Substitutions in a nanobody against a viral A-type inclusion protein

The target is a protein from Phaeodactylibacter sp. annotated as a viral A-type inclusion protein, possibly a single domain of it: MQTRMLTLSLALMLLAAACSNGGQSSQAEEEKFTTEQQTAQQAAFQKMMAVHDVAMEKIIEMNRLARSLKPYLDSLDDKRQLEEVNLAITRLETADEAMMQWMANSPKLGKLRDTLQHEQIIALLENEEKNIDKIGEEMTSSLENGKAVLANIQEPQKEN

The starting nanobody, numbered sequentially along the chain rather than by an antibody scheme, is: EVQLVESGGGLVQAGGSLRLSCAASGFTLSDAVSYWYRQAPGKEREWVAAINYRGRTFYADSVKGRFTISRDNSKNTVYLQMNSLKPEDTAVYYCNVLDSTRGDKGEEYWGQGTQVTVSS

Predicted complex (target, then binder):
Amino acid sequence: MQTRMLTLSLALMLLAAACSNGGQSSQAEEEKFTTEQQTAQQAAFQKMMAVHDVAMEKIIEMNRLARSLKPYLDSLDDKRQLEEVNLAITRLETADEAMMQWMANSPKLGKLRDTLQHEQIIALLENEEKNIDKIGEEMTSSLENGKAVLANIQEPQKEN
Amino acid sequence: EVQLVESGGGLVQAGGSLRLSCAASGFTLSDAVSYWYRQAPGKEREWVAAINYRGRTFYADSVKGRFTISRDNSKNTVYLQMNSLKPEDTAVYYCNVLDSTRGDKGEEYWGQGTQVTVSS
């Protein structure tokens, strides 16, 4: 008798706490998404943001490299080297600015949940992950190219 | 010693304006990328605005047209002019600077934050 009443009391307290916190926090909102759907949405968002965060680690090095290359625009005489240096700088700066533009328009999960259905949210987040992945790939590629260009102009060149 | 010191926060009514300052010492802002972030209690940090080493500016959609980031190189200071403030702009605002001139990989600096509170 007491053991059953204690179990009922714990279950009632858990149900009351869940109702108080989850479903009735001052607004009459219906649950738009299941727990499984919310979890999938959060996972897709976190995956997109992980790609972004890894790519952001390159910003400092990209800025340094572009700055290191710029003086050579004024000191090199070789047309081919000037074109390579100018392209390397342009790629670094364009990739940096593309990252900033992506951040300006990046999805906010709360706002998506207010305006879209589950499948639309997942599709949008997966598409933006692809977009940020392309930006990150160009950041990496521009960095590798700029390093190679810098190394080539800093070493003595041999004539054939 | 490197420091970033934010100032200019406070309490303001909705529709009002504030100007935040981020003064740098120990390094030069003109060669760095500067950011403003904000964080409301219980929420994740949100990027707000950036100014790169070329002076190009970028804004989160939520603040575009209302906020303006700028840099005064002679004062080694980055500003955030905030107009048409809304209650949802209430947060601690942080200055973040990526300085590419120090160390092998450069350095990242954060200020202590300044509170902005917008009353409805």
């Amino acid at each position: 008798m007491q053991t059953r009443m204690l179990t009922l009391s714990l279950a009632l307290m858990l149900l009351a706490a869940a109702c108080s916190n989850g479903g009735q926090s001052s607004q009459a909102e219906e649950e738009k998404f299941t727990t499984e759907q919310q979890t999938a949405q959060q996972a897709a968002f976190q995956k997109m943001m992980a790609v972004h965060d890894v790519a952001m680690e390159k910003i400092i090095e990209m800025n340094r490299l572009a700055r290191s290359l710029k003086p050579y625009l004024d000191s090199l005489d070789d047309k081919r080297q000037l074109e390579e240096v100018n392209l390397a700088i342009t790629r670094l700066e364009t990739a940096d600015e593309a990252m900033m533009q992506w951040m300006a328009n990046s999805p906010k999960l709360g706002k998506l949940r207010d305006t879209l259905q589950h499948e639309q949210i997942i599709a949008l987040l997966e598409n933006e992950e692809k977009n940020i992945d392309k930006i990150g790939e160009e950041m990496t590629s521009s960095l590798e190219n700029g390093k190679a260009v810098l190394a080539n102009i800093q070493e003595p060149q041999k004539e054939n | 010693e490197v420091q970033l010191v934010e100032s200019g926060g406070g309490l303001v009514q909705a529709g009002g304006s504030l100007r935040l300052s981020c003064a740098a010492s120990g390094f030069t802002l003109s060669d760095a990328v500067s950011y403003w972030y904000r964080q409301a209690p219980g929420k994740e940090r949100e990027w707000v605005a950036a100014i790169n080493y070329r002076g190009r500016t970028f804004y989160a959609d939520s603040v575009k047209g209302r906020f303006t980031i700028s840099r005064d190189n002679s004062k080694n200071t980055v500003y955030l002019q905030m107009n048409s403030l809304k209650p949802e702009d209430t947060a601690v605002y942080y200055c973040n600077v990526l300085d590419s001139t120090r160390g092998d990989k450069g350095e990242e600096y954060w200020g202590q934050g300044t509170q902005v509170t917008v009353s409805s």

All structures and outcomes here are computed predictions of the interface, and none has been tested by experiment.

The first mutant carries D104W in CDR3 and is predicted to be severely damaging. In the starting design, the binder's D104 makes a hydrogen bond to the target's R64 through its backbone. With tryptophan there, the complex cannot be modelled with confidence. One possibility is that the large ring is hard to accommodate in this part of the loop. The starting design is kept.

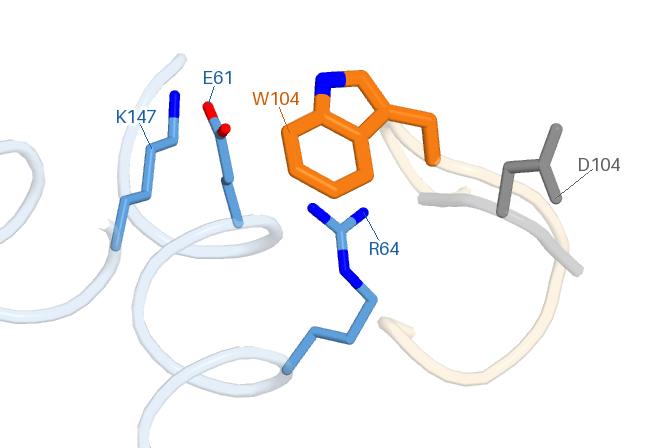
D104W is shown near the target's E61, R64 and K147, with the old side chain in gray, the new one in orange and target residues in blue. Only one of the repeated predictions is pictured each time, with dashes for its possible hydrogen bonds; the text follows the consensus of the predictions, so the two can differ.

R102Y, in the same loop, is predicted to be very harmful. The binder's R102 only grazes the target's R64, yet tyrosine in its place leaves no reliable binding pose. So faint a contact does not explain the result, and the substitution is dropped.

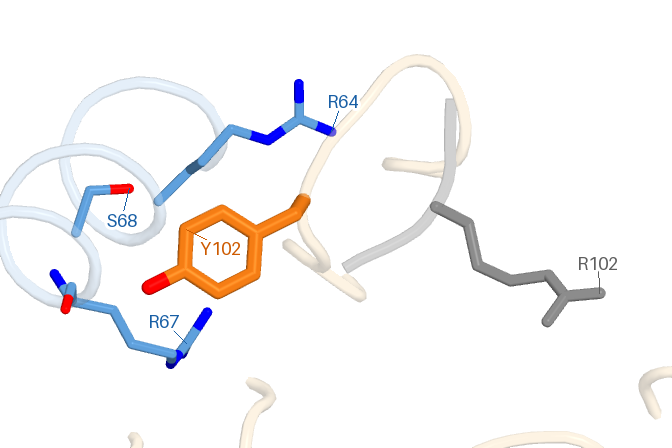
R102Y is overlaid on the earlier design's pose, beside the target's R64, R67 and S68.

Together, L29V in CDR1 and R56K in CDR2 are predicted to be advantageous. Neither leucine nor valine at binder position 29 makes lasting contact with the target. At position 56, lysine does what arginine did, lying against the target's E97 and forming a salt bridge with it. Elsewhere, the binder's framework residue E46 comes to rest against the target's K108. That contact may contribute, but the gain cannot be assigned to either substitution alone. This mutant becomes the best design so far, and both changes are carried forward.

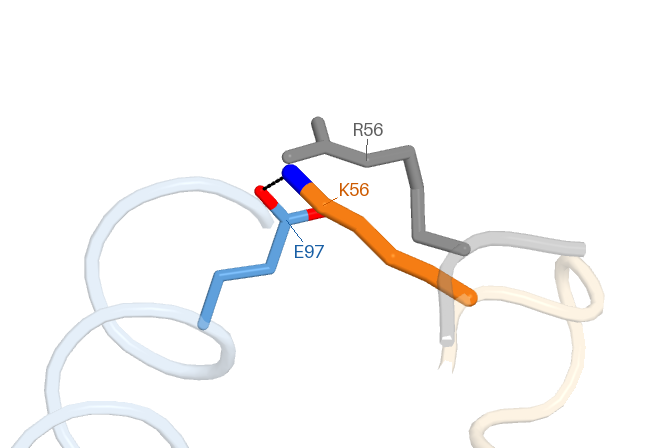
R56K is shown with the target's E97.

The next mutant combines F58N in CDR2 with E108V in CDR3 and is predicted to be tolerated, with no real change. The binder's F58 packs against the target's E97 and M100. In a shifted pose, asparagine still meets M100 and hydrogen-bonds to E97 and Q101. Meanwhile, valine at binder position 108 packs against the target's I60, which the glutamate hardly reached. These new contacts may offset the loss of the aromatic ring, but the pair is not adopted.

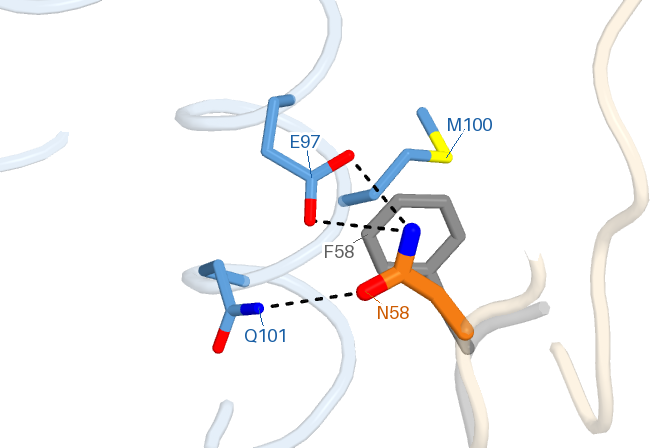
F58N is shown with the target's E97, M100 and Q101.

D104P is predicted to be harmless, performing about as well as the best design so far. The pose moves, and the backbone hydrogen bond to the target's R64 gives way to a glancing contact. Neither that bond nor the aspartate's charge appears essential. This suggests that the earlier trouble at this position came from adding tryptophan rather than from removing aspartate. D104 stays.

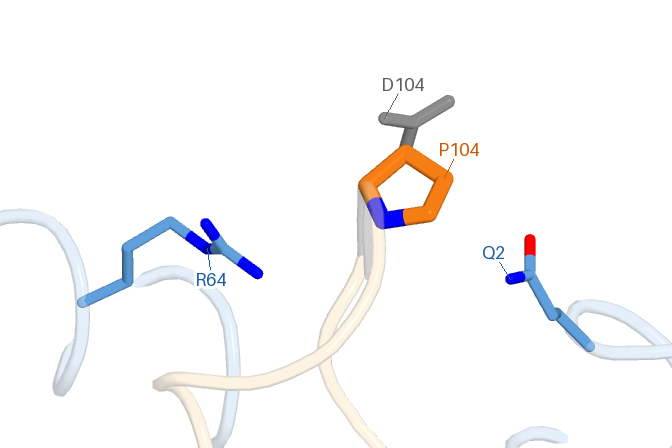
D104P is shown near the target's Q2 and R64, with the old binder overlaid on the new pose.

For N52S in CDR2, the prediction is harmful. The binder's N52 only brushes the target's D96 and E97, whereas serine hydrogen-bonds to E97 and packs against E97 and M100. As the pose shifts, the binder's A50 also reaches M100, and its Y53 settles against the target's A66 and E93. However, Y53 loses its hydrogen bond to E93, and the binder's D61 loses its backbone-to-backbone bond with the target's A104. Those losses may outweigh the added contacts, so a substitution has to be judged across the whole interface. N52 is retained.

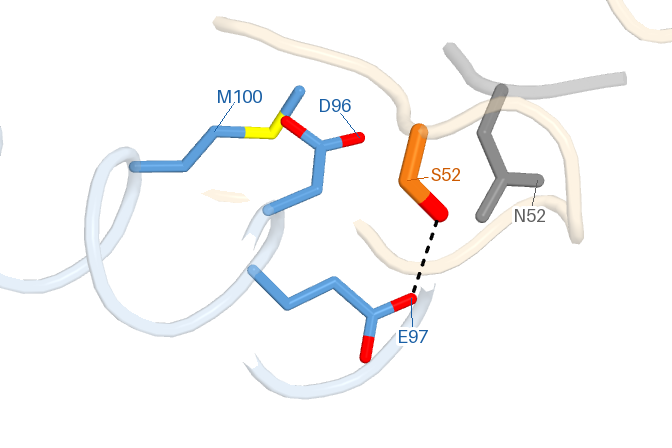
N52S is shown with the target's D96, E97 and M100.

F58R is predicted to be damaging. Arginine keeps the contact with the target's M100 and forms a salt bridge with E97, where phenylalanine only packed. But the pose changes, the binder's R54 loses its own salt bridge to E97, and its K56 stops packing there. A new contact between the binder's E44 and the target's F45 does not make up the difference. A third positive side chain probably competes with the two already gathered around this glutamate. The mutant is set aside.

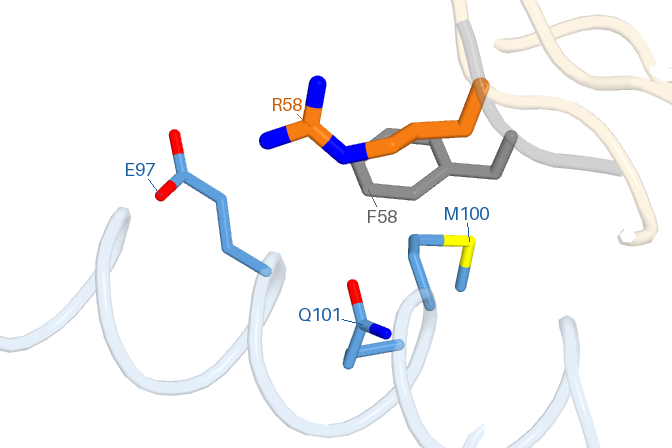
F58R is shown with the target's E97, M100 and Q101.

Pairing D31W in CDR1 with S100N in CDR3 is predicted to be strongly harmful. In the best design so far, the binder's D31 lies against the target's R67 and forms a salt bridge with it, while the binder's S100 packs against R64 and hydrogen-bonds to R67. The mutant yields no dependable pose. Larger side chains may fit poorly beside these arginines, though either substitution could be responsible. Neither is kept.

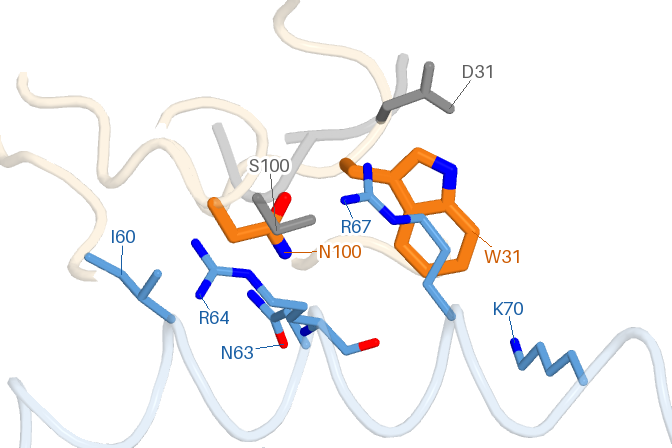
D31W and S100N are shown with the target's I60, N63, R64, R67 and K70.

A mutant with F58L and Y59W, both in CDR2, is predicted to be harmful. Leucine packs against the target's M100 and Q101, giving up the contact that phenylalanine had with E97. Tryptophan, like the tyrosine before it, scarcely reaches the target's A104. In the altered pose, the binder's Y35 moves from the target's M100 to M103, and its N52 meets M100 instead. This rearrangement around the methionine may be the cost, but the two substitutions cannot be separated. Both are discarded.

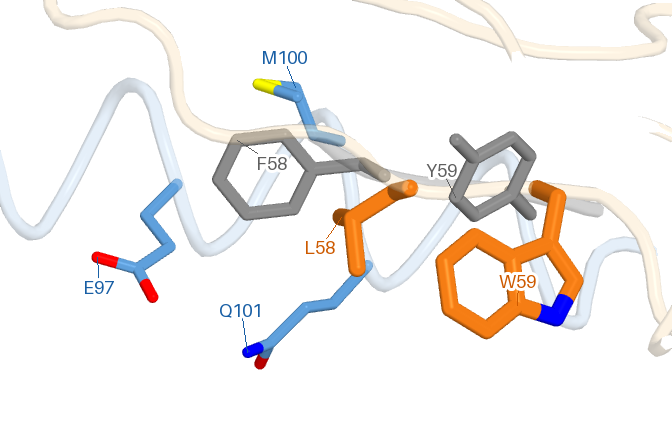
F58L and Y59W are shown with the target's E97, M100 and Q101.

At the same two positions, F58Y with Y59R is predicted to be tolerated, leaving the result essentially level. Tyrosine keeps an aromatic ring against the target's M100, although the pose shifts and neither it nor the binder's K56 now packs against E97. Arginine at binder position 59 remains at the fringe of the target's A104. Packing by position 58 against E97 therefore seems dispensable in this combination. The best design so far is unchanged.

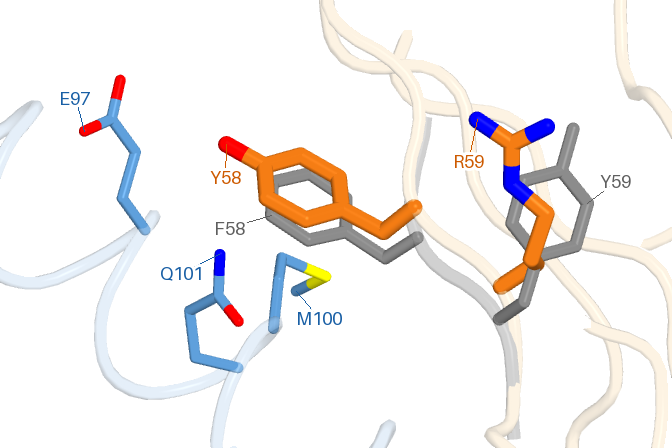
F58Y and Y59R are shown with the target's E97, M100 and Q101.

Y53N in CDR2 with G106H in CDR3 is predicted to be harmless, with no clear gain or loss. The binder's Y53 packs against the target's N63 and R67 and hydrogen-bonds to E93, while asagine-sized N53 keeps just a faint contact with N63. The binder's G106 skims the target's I60 and R64, and histidine makes no consistent contact. As the pose adjusts, the binder's R54 gains a hydrogen bond to the backbone of E93, and its L98 trades the target's I59 for M56. The new bond may compensate for the tyrosine's. These substitutions are not carried forward.

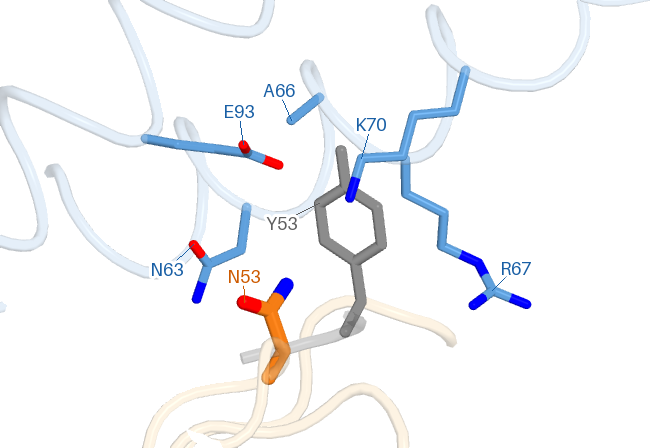
Y53N is shown with the target's N63, A66, R67, K70 and E93.

V33A in CDR1 is predicted to be highly advantageous. The binder's V33 lightly touches the target's N63 and M100, and alanine keeps only the light touch on N63. The pose shifts, and the binder's D31 loses both its packing and its salt bridge with the target's R67. The contacts alone do not account for the improvement. A plausible inference is that removing valine's two methyl groups lets the surrounding residues sit more comfortably against the target's helices. This mutant is now the best design so far, and A33 is carried forward.

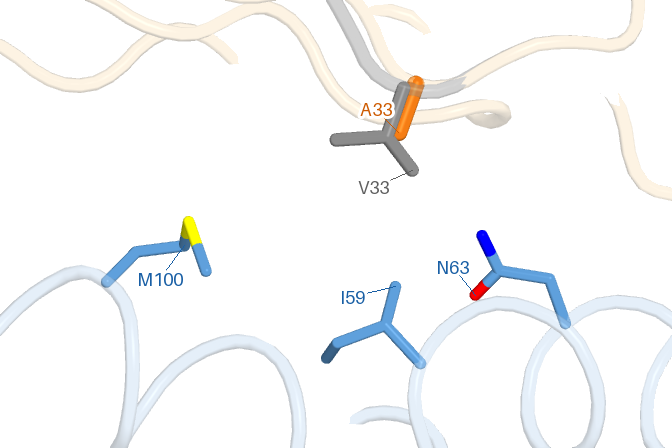
V33A is shown with the target's I59, N63 and M100.

On this new background, Y53H is predicted to be severely damaging. Tyrosine packs against the target's N63 and hydrogen-bonds to E93. Histidine both packs against and hydrogen-bonds to N63, but no longer bonds to E93. Asparagine also gave up that bond without a penalty, though in a different background where the binder's R54 gained a bond to E93. The inference is that this link matters when nothing replaces it. Y53 stays.

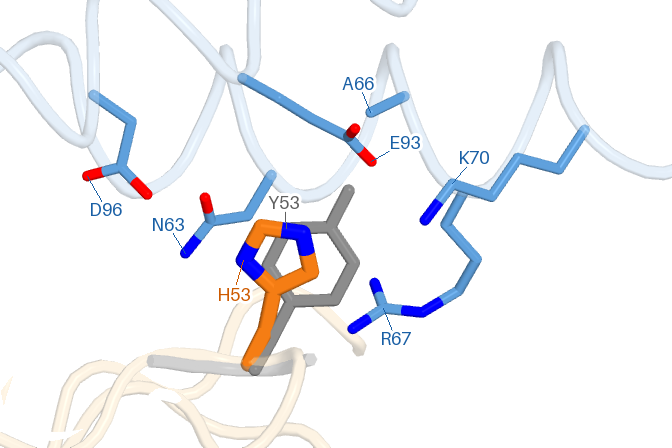
Y53H is shown with the target's N63, A66, R67, K70, E93 and D96.

The combination of A33H and F58I is predicted to be very harmful. Histidine packs against the target's I59 and N63, where alanine made almost no contact, and isoleucine exchanges the target's E97 for Q101 while staying on M100. In the shifted pose, the binder's D31 regains its salt bridge to R67 but loses its backbone hydrogen bond there, and the binder's D61 loses its bond to A104. As in the mutant containing F58L, the binder's Y35 moves from M100 to M103 and its N52 meets M100. Crowding at position 33, poorer packing at 58, or both could be at work. The pair is rejected.

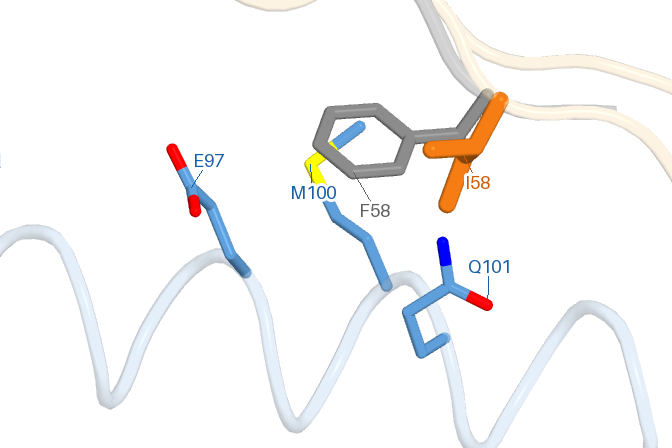
F58I is shown with the target's E97, M100 and Q101.

A33G with F58P is predicted to be strongly damaging. Glycine makes no persistent contact with the target, proline keeps M100 but loses E97, and the pose shifts. Glycine loosens a backbone, while proline restricts it and removes an amide hydrogen, so either might disturb the binder's local structure. Neither is adopted.

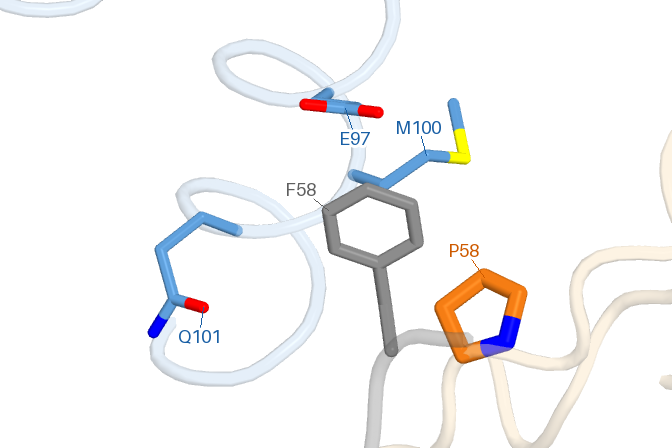
F58P is shown with the target's E97, M100 and Q101.

The best design overall carries L29V, V33A and R56K. It is predicted to be far better than the start, although its modelled interface is only moderately confident. Its sequence is: EVQLVESGGGLVQAGGSLRLSCAASGFTVSDAASYWYRQAPGKEREWVAAINYRGKTFYADSVKGRFTISRDNSKNTVYLQMNSLKPEDTAVYYCNVLDSTRGDKGEEYWGQGTQVTVSS

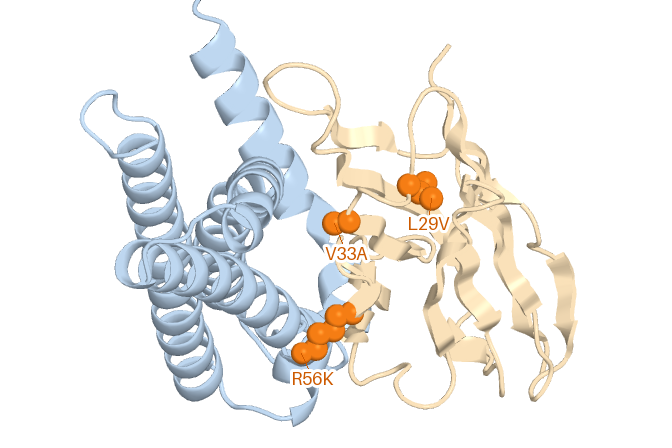
The final complex is shown with the target in pale blue, the binder in pale orange and the side chains that differ from the start as orange spheres.

Against this target, the predictions favor a binder that covers a hydrophobic patch on the helices and meets the charged residues around it. The binder's aromatic Y35, W47 and F58, with the aliphatic L98, cover the target's M56, I59, I60, M100, M103 and A104. Position 58 fares best as phenylalanine, with tyrosine or asparagine tolerated in the pairs tried. The target's acidic E93 and E97 take salt bridges from the binder's R54 and K56, and Y53 adds a hydrogen bond to E93 while packing against N63. The target's R64 and R67 are met by the binder's small, polar S100 and the backbones of its D31 and G103, with no need for a salt bridge from D31. In the framework, the binder's acidic E46 pairs with the target's K108, and its D61 makes a backbone bond to A104.

The predictions also favor alanine over valine at binder position 33, the one substitution that helps when tried alone. They argue against aromatic replacements at binder positions 102 and 104, serine at 52, histidine at 53 and an extra positive charge at 58. Leucine, isoleucine or proline at 58, histidine or glycine at 33, tryptophan at 31 or 59, and asparagine at 100 also deserve caution, although each appears only as part of an unfavorable pair.